# Edits to a nanobody against a Saccharopolyspora zinc finger protein

The target is a zinc finger protein from Saccharopolyspora.

Target sequence: MFIRSAGPVAYWRPAQGERHALSPEQRPYPGQAREALCGLRLTVTEPTDCDWFAETCSDCLVRAKALRDAREQA

Starting nanobody, numbered sequentially along the chain: QVQLVESGGGLVQAGGSLRLSCTASGRTSSIKFMAWFRQAPGKERDRVSAIIWSSGGTWYHDSVKGRFTISRDNAKNTVYLQMNSLKPEDTAVYYCAATSAGFDGLSPEPDYWGQGTQVTVSS

Here is the predicted structure of the unmutated complex.
């Protein structure tokens, strides 16, 4: 049994004034309903220029790093 | 690989001005934005200002709006931070940062950092 390890660790999308991580199993598309790694439910939008300046959800970052670590150690 | 080198820090009296420079070298075509951060003793590193490479769009932390101006010189691969009306609370090590990573990866935070340049504002 093989767990997919190629591609990005996460997809980052804006919601509620911060940038949130989405799991890598499916590439998000605009209008999709997703749950961020931190548990926030959001509707996907594409990042814009102002999202480069937004804060990064710290819980999402911790969880994205855990995903990277699991891939590297598996 | 991108290397970032800051310059222009120093000691200045309150109300004074300094201009910081950050020069990028290496694979600079991959840069999507550049930013200034600062870290005062005993505090976490904070965002100060940023500029988007393609559009020239800028951002400023509320504590520096109206006093600091970020600009760039594409021919020199250099970003500047003009700091006016300096206050003692602006005292910090100022770091230049850049990202090439974008929104699809481990983190949307900057992935290249300079060594830092000290700014000290005396009262």
């Amino acid at each position: 049994m093989f767990i997919r390890s190629a591609g990005p660790v996460a997809y980052w999308r804006p919601a509620q004034g911060e940038r949130h991580a989405l799991s890598p199993e499916q590439r998000p598309y605009p209008g999709q309903a997703r749950e961020a790694l931190c548990g926030l439910r959001l509707t996907v939008t594409e990042p814009t220029d102002c999202d480069w300046f937004a804060e990064t959800c710290s819980d999402c970052l911790v969880r994205a790093k855990a995903l990277r670590d699991a891939r590297e150690q598996a | 690989q991108v290397q970032l080198v800051e310059s222009g820090g120093g000691l200045v009296q309150a109300g004074g001005s300094l201009r910081l420079s950050c020069t990028a070298s290496g694979r600079t075509s991959s840069i999507k934005f550049m930013a200034w951060f600062r870290q005062a003793p005993g505090k976490e590193r904070d965002r100060v200002s940023a500029i988007i490479w393609s559009s020239g769009g800028t951002w400023y932390h509320d504590s520096v709006k109206g006093r600091f101006t970020i600009s760039r010189d594409n021919a020199k691969n250099t970003v500047y931070l003009q700091m006016n009306s300096l206050k003692p609370e602006d005292t910090a090590v100022y770091y230049c940062a850049a990202t090439s990573a974008g929104f699809d990866g481990l983190s949307p935070e900057p992935d290249y950092w300079g060594q830092g340049t000290q700014v000290t504002v005396s009262s």

All structures and binding changes here are computed predictions, not experimental observations.

## G102T and D104K

In the nanobody's CDR3, Gly102 grazes target Trp52, while Asp104 lies against target Pro8 and Tyr11 and forms salt bridges with Arg13 and Arg27. The variant scores far below the starting design, which remains the reference. It cannot be placed reliably. Lysine beside the target's arginines would replace attraction with repulsion, though the threonine may also contribute.

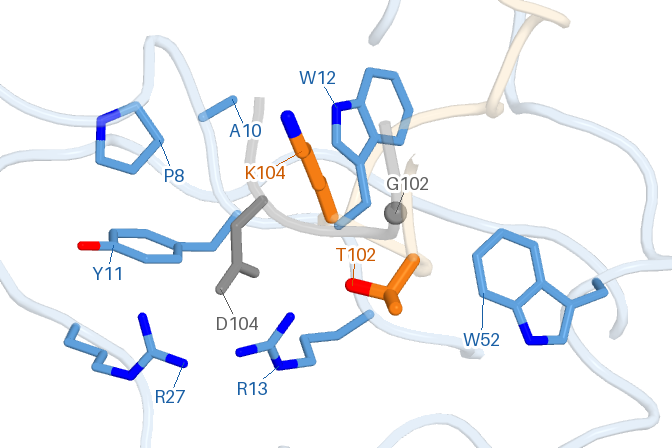
G102T and D104K near target Arg13, Arg27 and Trp52, with the variant laid onto the earlier pose, old side chains gray, new ones orange and target residues blue. In every panel, a dashed line is a polar contact in that particular model; only those that persist from model to model count as bonds in the text.

## G105F and S107I

CDR3 Gly105 hydrogen-bonds through its backbone to target Ala10 and Trp12, and Ser107 brushes target Trp12 and Leu61. Predicted affinity falls sharply. No dependable pose emerges; a ring at 105 may prevent the backbone's close approach, but the edits are not separated.

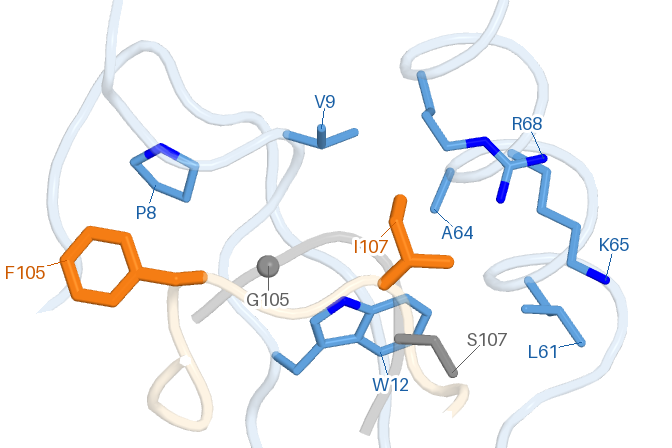
G105F and S107I near target Val9, Trp12 and Leu61.

## P108A

CDR3 Pro108 rests against target Trp12, Arg19 and Thr56. This edit alone is predicted to weaken binding greatly. The binding mode becomes uncertain, suggesting that the loop needs proline's shape or its restraint on the backbone.

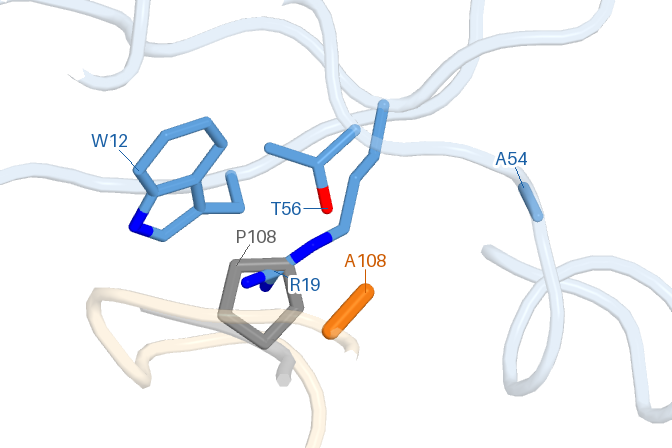
P108A beside target Trp12, Arg19 and Thr56.

## T99N and G102M

In CDR3, Thr99 leans on target Trp52, which Gly102 only skims. The variant scores below the reference. Met102 gains contact with Trp52, but Asn99 loses it, and the backbone hydrogen bond from binder Leu106 to target Trp12 disappears. Framework Arg47 also ends up near the like-charged target Arg19. These costs apparently outweigh the new packing.

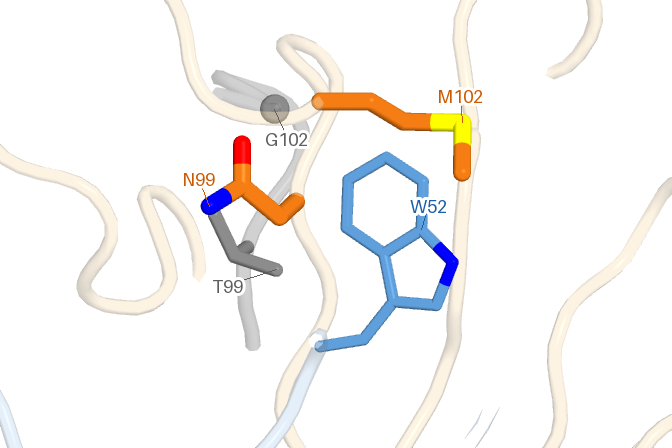
T99N and G102M beside target Trp52.

## P108Y

Here a large aromatic residue replaces binder Pro108, the neighbor of target Trp12, Arg19 and Thr56. Predicted affinity drops steeply, and the pose is unresolved. As both smaller and larger replacements fare poorly, proline's particular geometry probably matters.

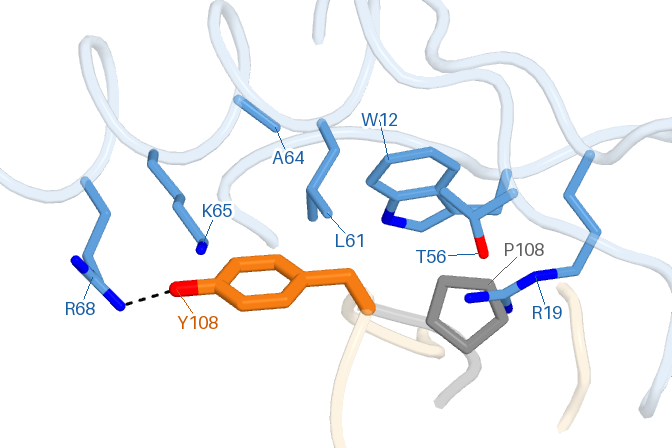
P108Y among target Trp12, Arg19, Thr56 and Leu61.

## I52H and D104V

CDR2 Ile52 contacts target Asp49 and Trp52, while CDR3 Asp104 pairs with target Arg13 and Arg27. The edits are predicted to impair binding severely. No trustworthy complex results. Valine cannot form salt bridges and histidine is more polar than isoleucine, so either could be responsible.

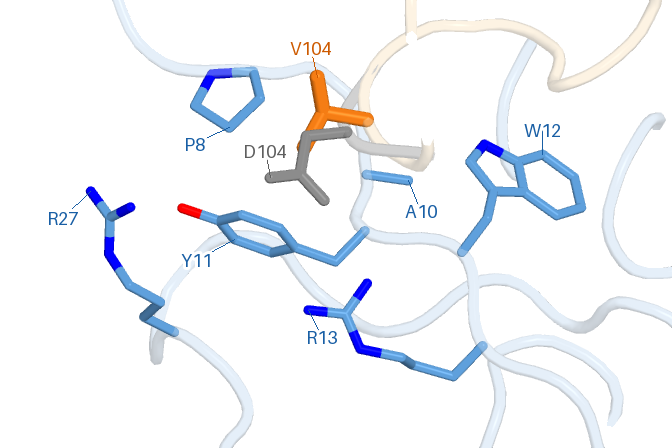
D104V near target Tyr11, Arg13 and Arg27.

## K32Y and S107I

CDR1 Lys32 lies along target Trp52, and CDR3 Ser107 sits at the fringe of target Trp12 and Leu61. This variant scores far below the reference. Its placement is uncertain, as with the earlier Ile107 variant, which casts suspicion on that shared edit without isolating it.

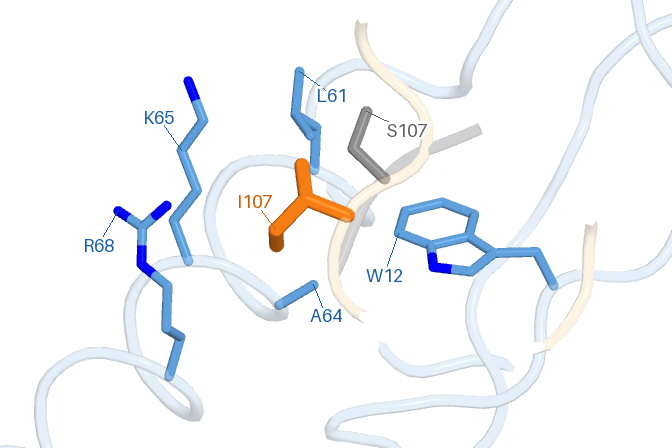
S107I near target Trp12 and Leu61.

## K32W and T58E

Binder Lys32 contacts target Trp52, whereas Thr58 in CDR2 has no persistent partner. The pair is predicted to weaken binding. Trp32 keeps the contact and Glu58 finds none, but CDR3 changes. Phe103 and Leu106 lose their backbone hydrogen bonds to target Trp12, and Asp104 gives up target Arg27 while bonding to the Trp12 backbone. That indirect disturbance may explain the loss.

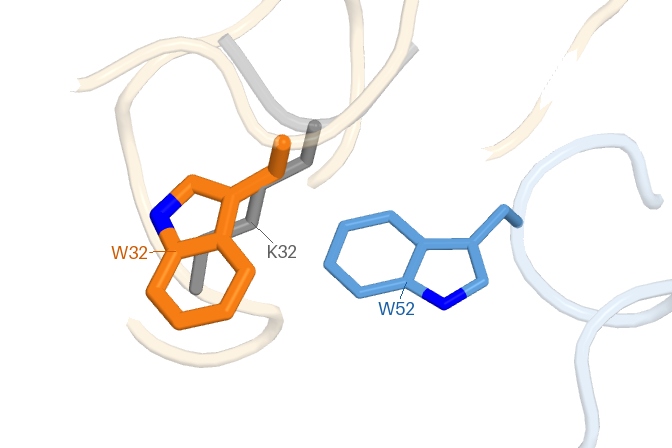
K32W beside target Trp52.

## A50V and L106H

CDR2 Ala50 touches target Phe53. CDR3 Leu106 hydrogen-bonds through its backbone to target Trp12 and nestles against helical Ala64, Lys65 and Arg68. Predicted affinity falls. Val50 still touches Phe53, but His106 contacts only Val9 and Arg68. Leucine probably suits the helix's nonpolar surface better, although valine may share the blame.

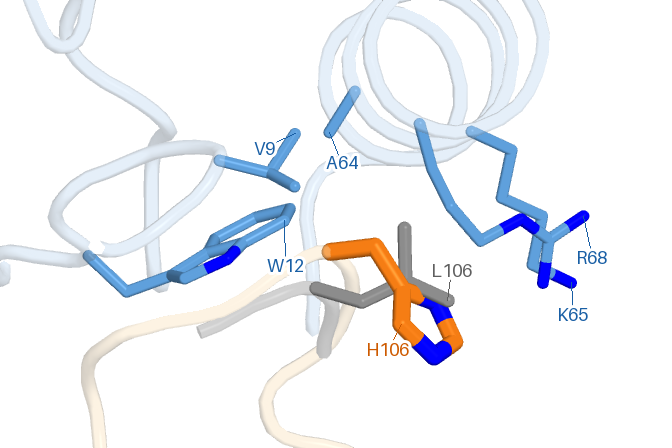
L106H near target Val9, Trp12, Ala64, Lys65 and Arg68.

## F33Y and G57R

CDR1 Phe33 sits against target Trp52, and CDR2 Gly57 makes no lasting contact. The variant scores above the reference and replaces it, so both edits carry forward. Tyr33 touches target Phe53 as well as Trp52, and Arg57 also reaches Phe53. Fuller coverage of this aromatic patch is a plausible reason, with neither edit's share known.

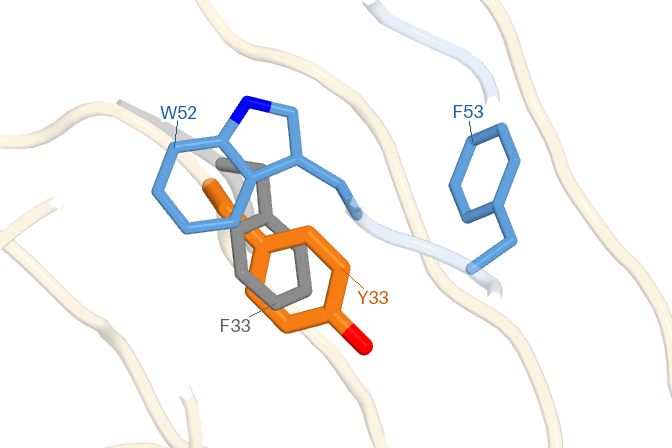
F33Y beside target Trp52 and Phe53.

## Y33L

Binder Tyr33 spans target Trp52 and Phe53. The edit is predicted to improve binding, and the design carrying Leu33 and Arg57 becomes the reference. Leucine keeps both partners, while binder Ser55 loses its hydrogen bond to target Asp49 and binder Thr99 leaves Trp52. The contacts do not explain the gain; a smaller aliphatic side chain may simply fit the rings better.

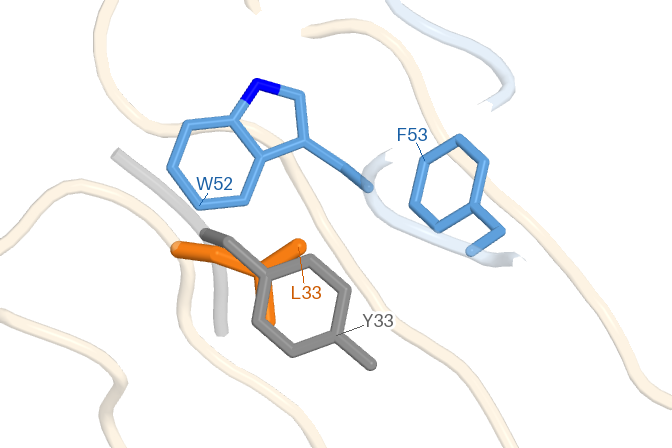
Y33L beside target Trp52 and Phe53.

## K32L and P108D

Binder Lys32 flanks target Trp52, and Pro108 meets target Trp12, Arg19 and Thr56. Predicted affinity falls far below that of the reference, with no reliable pose. Although aspartate could in principle pair with Arg19, the result matches the other proline replacements. The effect of Leu32 remains unknown.

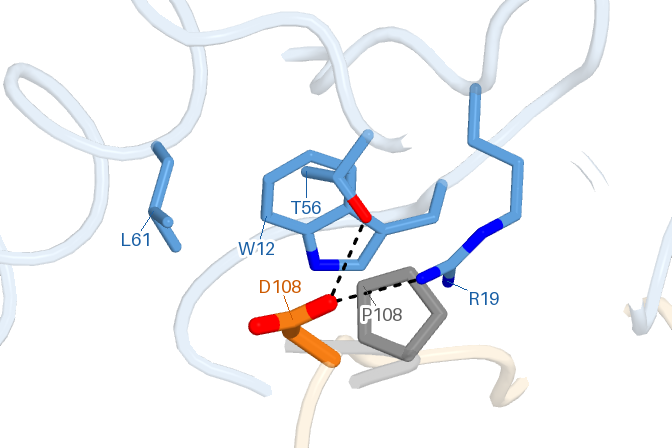
P108D near target Trp12, Arg19 and Thr56.

## F103Y

CDR3 Phe103 sits among target Trp12, Arg19, Pro47, Asp51 and Trp52, and pairs its backbone with that of Trp12. Adding a hydroxyl is predicted to weaken binding greatly. Tyr103 loses the Arg19 contact and the backbone bond, even as binder Ser55 and Thr99 regain their partners. The pocket seems too closely fitted to accept the extra polar group.

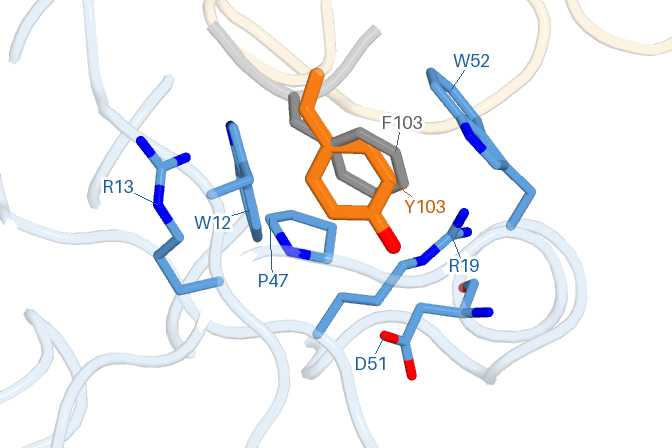
F103Y among target Trp12, Arg19, Pro47, Asp51 and Trp52.

## S107W

Binder Ser107 makes only glancing contact with target Trp12 and Leu61. The variant scores far below the reference. Trp107 packs against both and binder Thr99 returns to target Trp52, but CDR3 Glu109 loses its salt bridge to target Arg19 and its hydrogen bond and packing with Thr56. Bulk at 107 likely dislodges this more valuable neighbor.

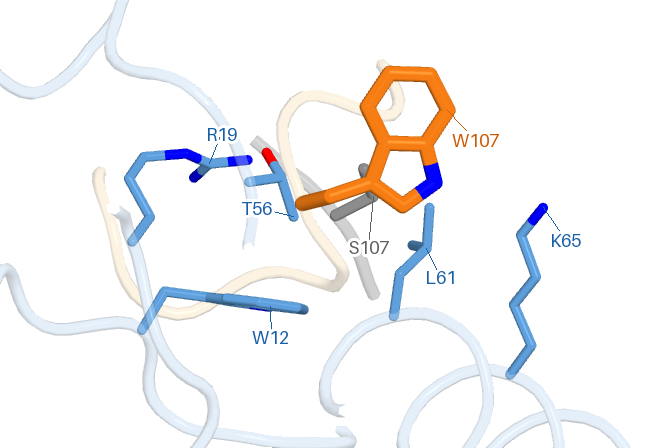
S107W near target Trp12, Arg19, Thr56 and Leu61.

## L33F and I52V

Binder Leu33 and Ile52 both contact target Trp52 and Phe53, with Ile52 also reaching Asp49. These edits are predicted to impair binding. The new residues keep those partners and binder Ser55 and Thr99 recover theirs, but framework Arg47 no longer packs against Phe53. A poorer fit around that ring is possible, though neither edit can be singled out.

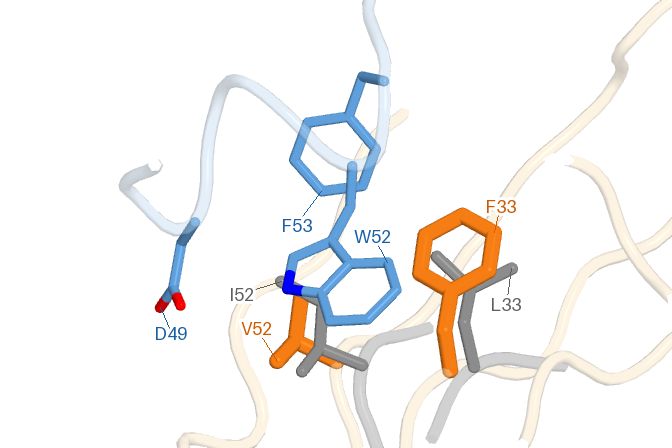
L33F and I52V near target Asp49, Trp52 and Phe53.

## A50V and E109P

Binder Ala50 adjoins target Phe53, while Glu109 forms a salt bridge with target Arg19 and a hydrogen bond with Thr56. Predicted affinity falls heavily, and the nanobody has no well-defined placement. Val50 appeared earlier in a variant that kept its pose, making proline the stronger suspect.

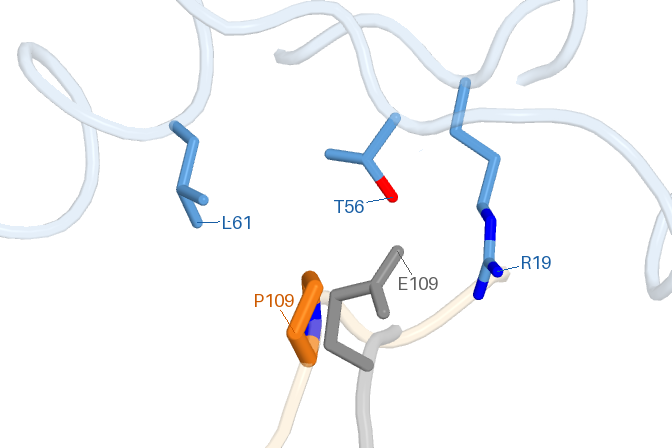
E109P near target Arg19, Thr56 and Leu61.

## F103I and G105Y

Binder Phe103 fills the pocket between target Trp12 and Trp52, and the Gly105 backbone bonds to target Ala10 and Trp12. The variant scores far below the reference. The pose shifts: Ile103 moves to target Pro8, while Tyr105 takes up Pro47 and Trp52. The backbone bonds from binder positions 103, 105 and 106 vanish, as does the salt bridge from binder Asp104 to target Arg27. New contacts elsewhere apparently cannot compensate for the displaced loop.

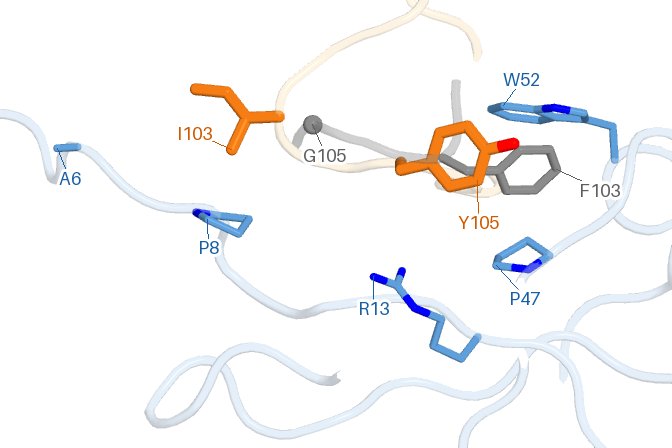
F103I and G105Y near target Pro8, Pro47 and Trp52, with the old binder laid onto the new pose.

## E109P

Binder Glu109, the partner of target Arg19 and Thr56, now changes alone. The edit is predicted to impair binding severely, again leaving the pose uncertain. Proline is therefore enough without Val50, probably because it removes the carboxylate, constrains the backbone, or both.

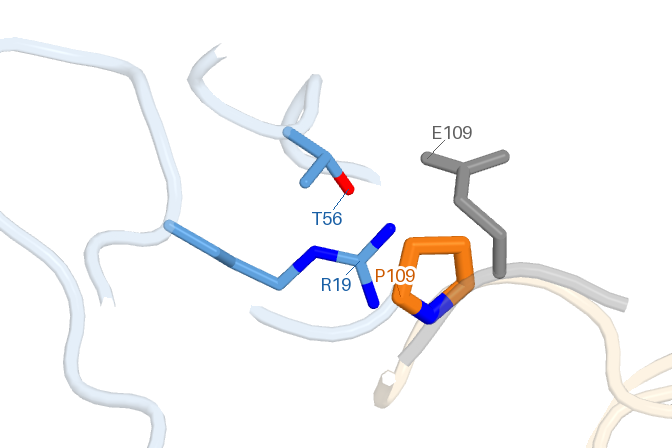
E109P beside target Arg19 and Thr56.

## What the target favors

The best design carries F33L and G57R and scores far above the start. In its confidently modelled interface, Arg57 forms a salt bridge with target Asp49.

Final sequence: QVQLVESGGGLVQAGGSLRLSCTASGRTSSIKLMAWFRQAPGKERDRVSAIIWSSGRTWYHDSVKGRFTISRDNAKNTVYLQMNSLKPEDTAVYYCAATSAGFDGLSPEPDYWGQGTQVTVSS

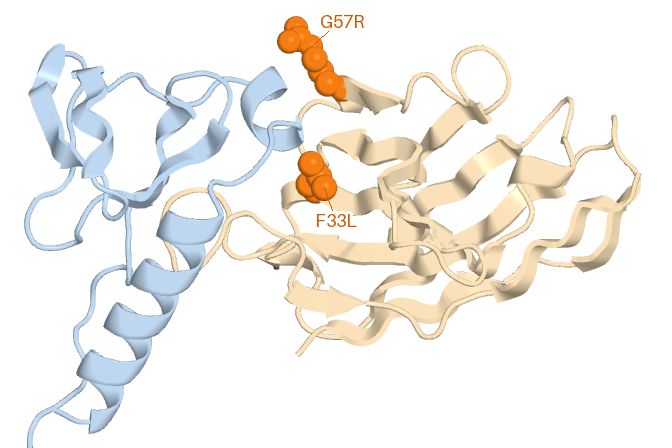
The final complex, with the target pale blue, the binder pale orange and side chains that differ from the start as orange spheres.

The predictions favor preserving the nanobody's CDR3. Phe103 fills the pocket by target Trp12, Gly105 allows close backbone pairing, and Leu106 covers the neighboring helix. Position 107 is best kept small and 108 as proline. Acidic Asp104 and Glu109 complement the target's Arg13, Arg27 and Arg19.

The predicted gains lie around target Asp49, Trp52 and Phe53. This patch favors leucine at binder position 33 and appears to suit arginine at 57, supported by binder Lys32, Arg47, Ala50, Ile52 and Trp59.

The predictions argue against removing the CDR3 acids, replacing Pro108, adding a hydroxyl at 103, or enlarging 105 or 107. Extra packing tends not to pay when it costs the loop its hydrogen bonds and salt bridges.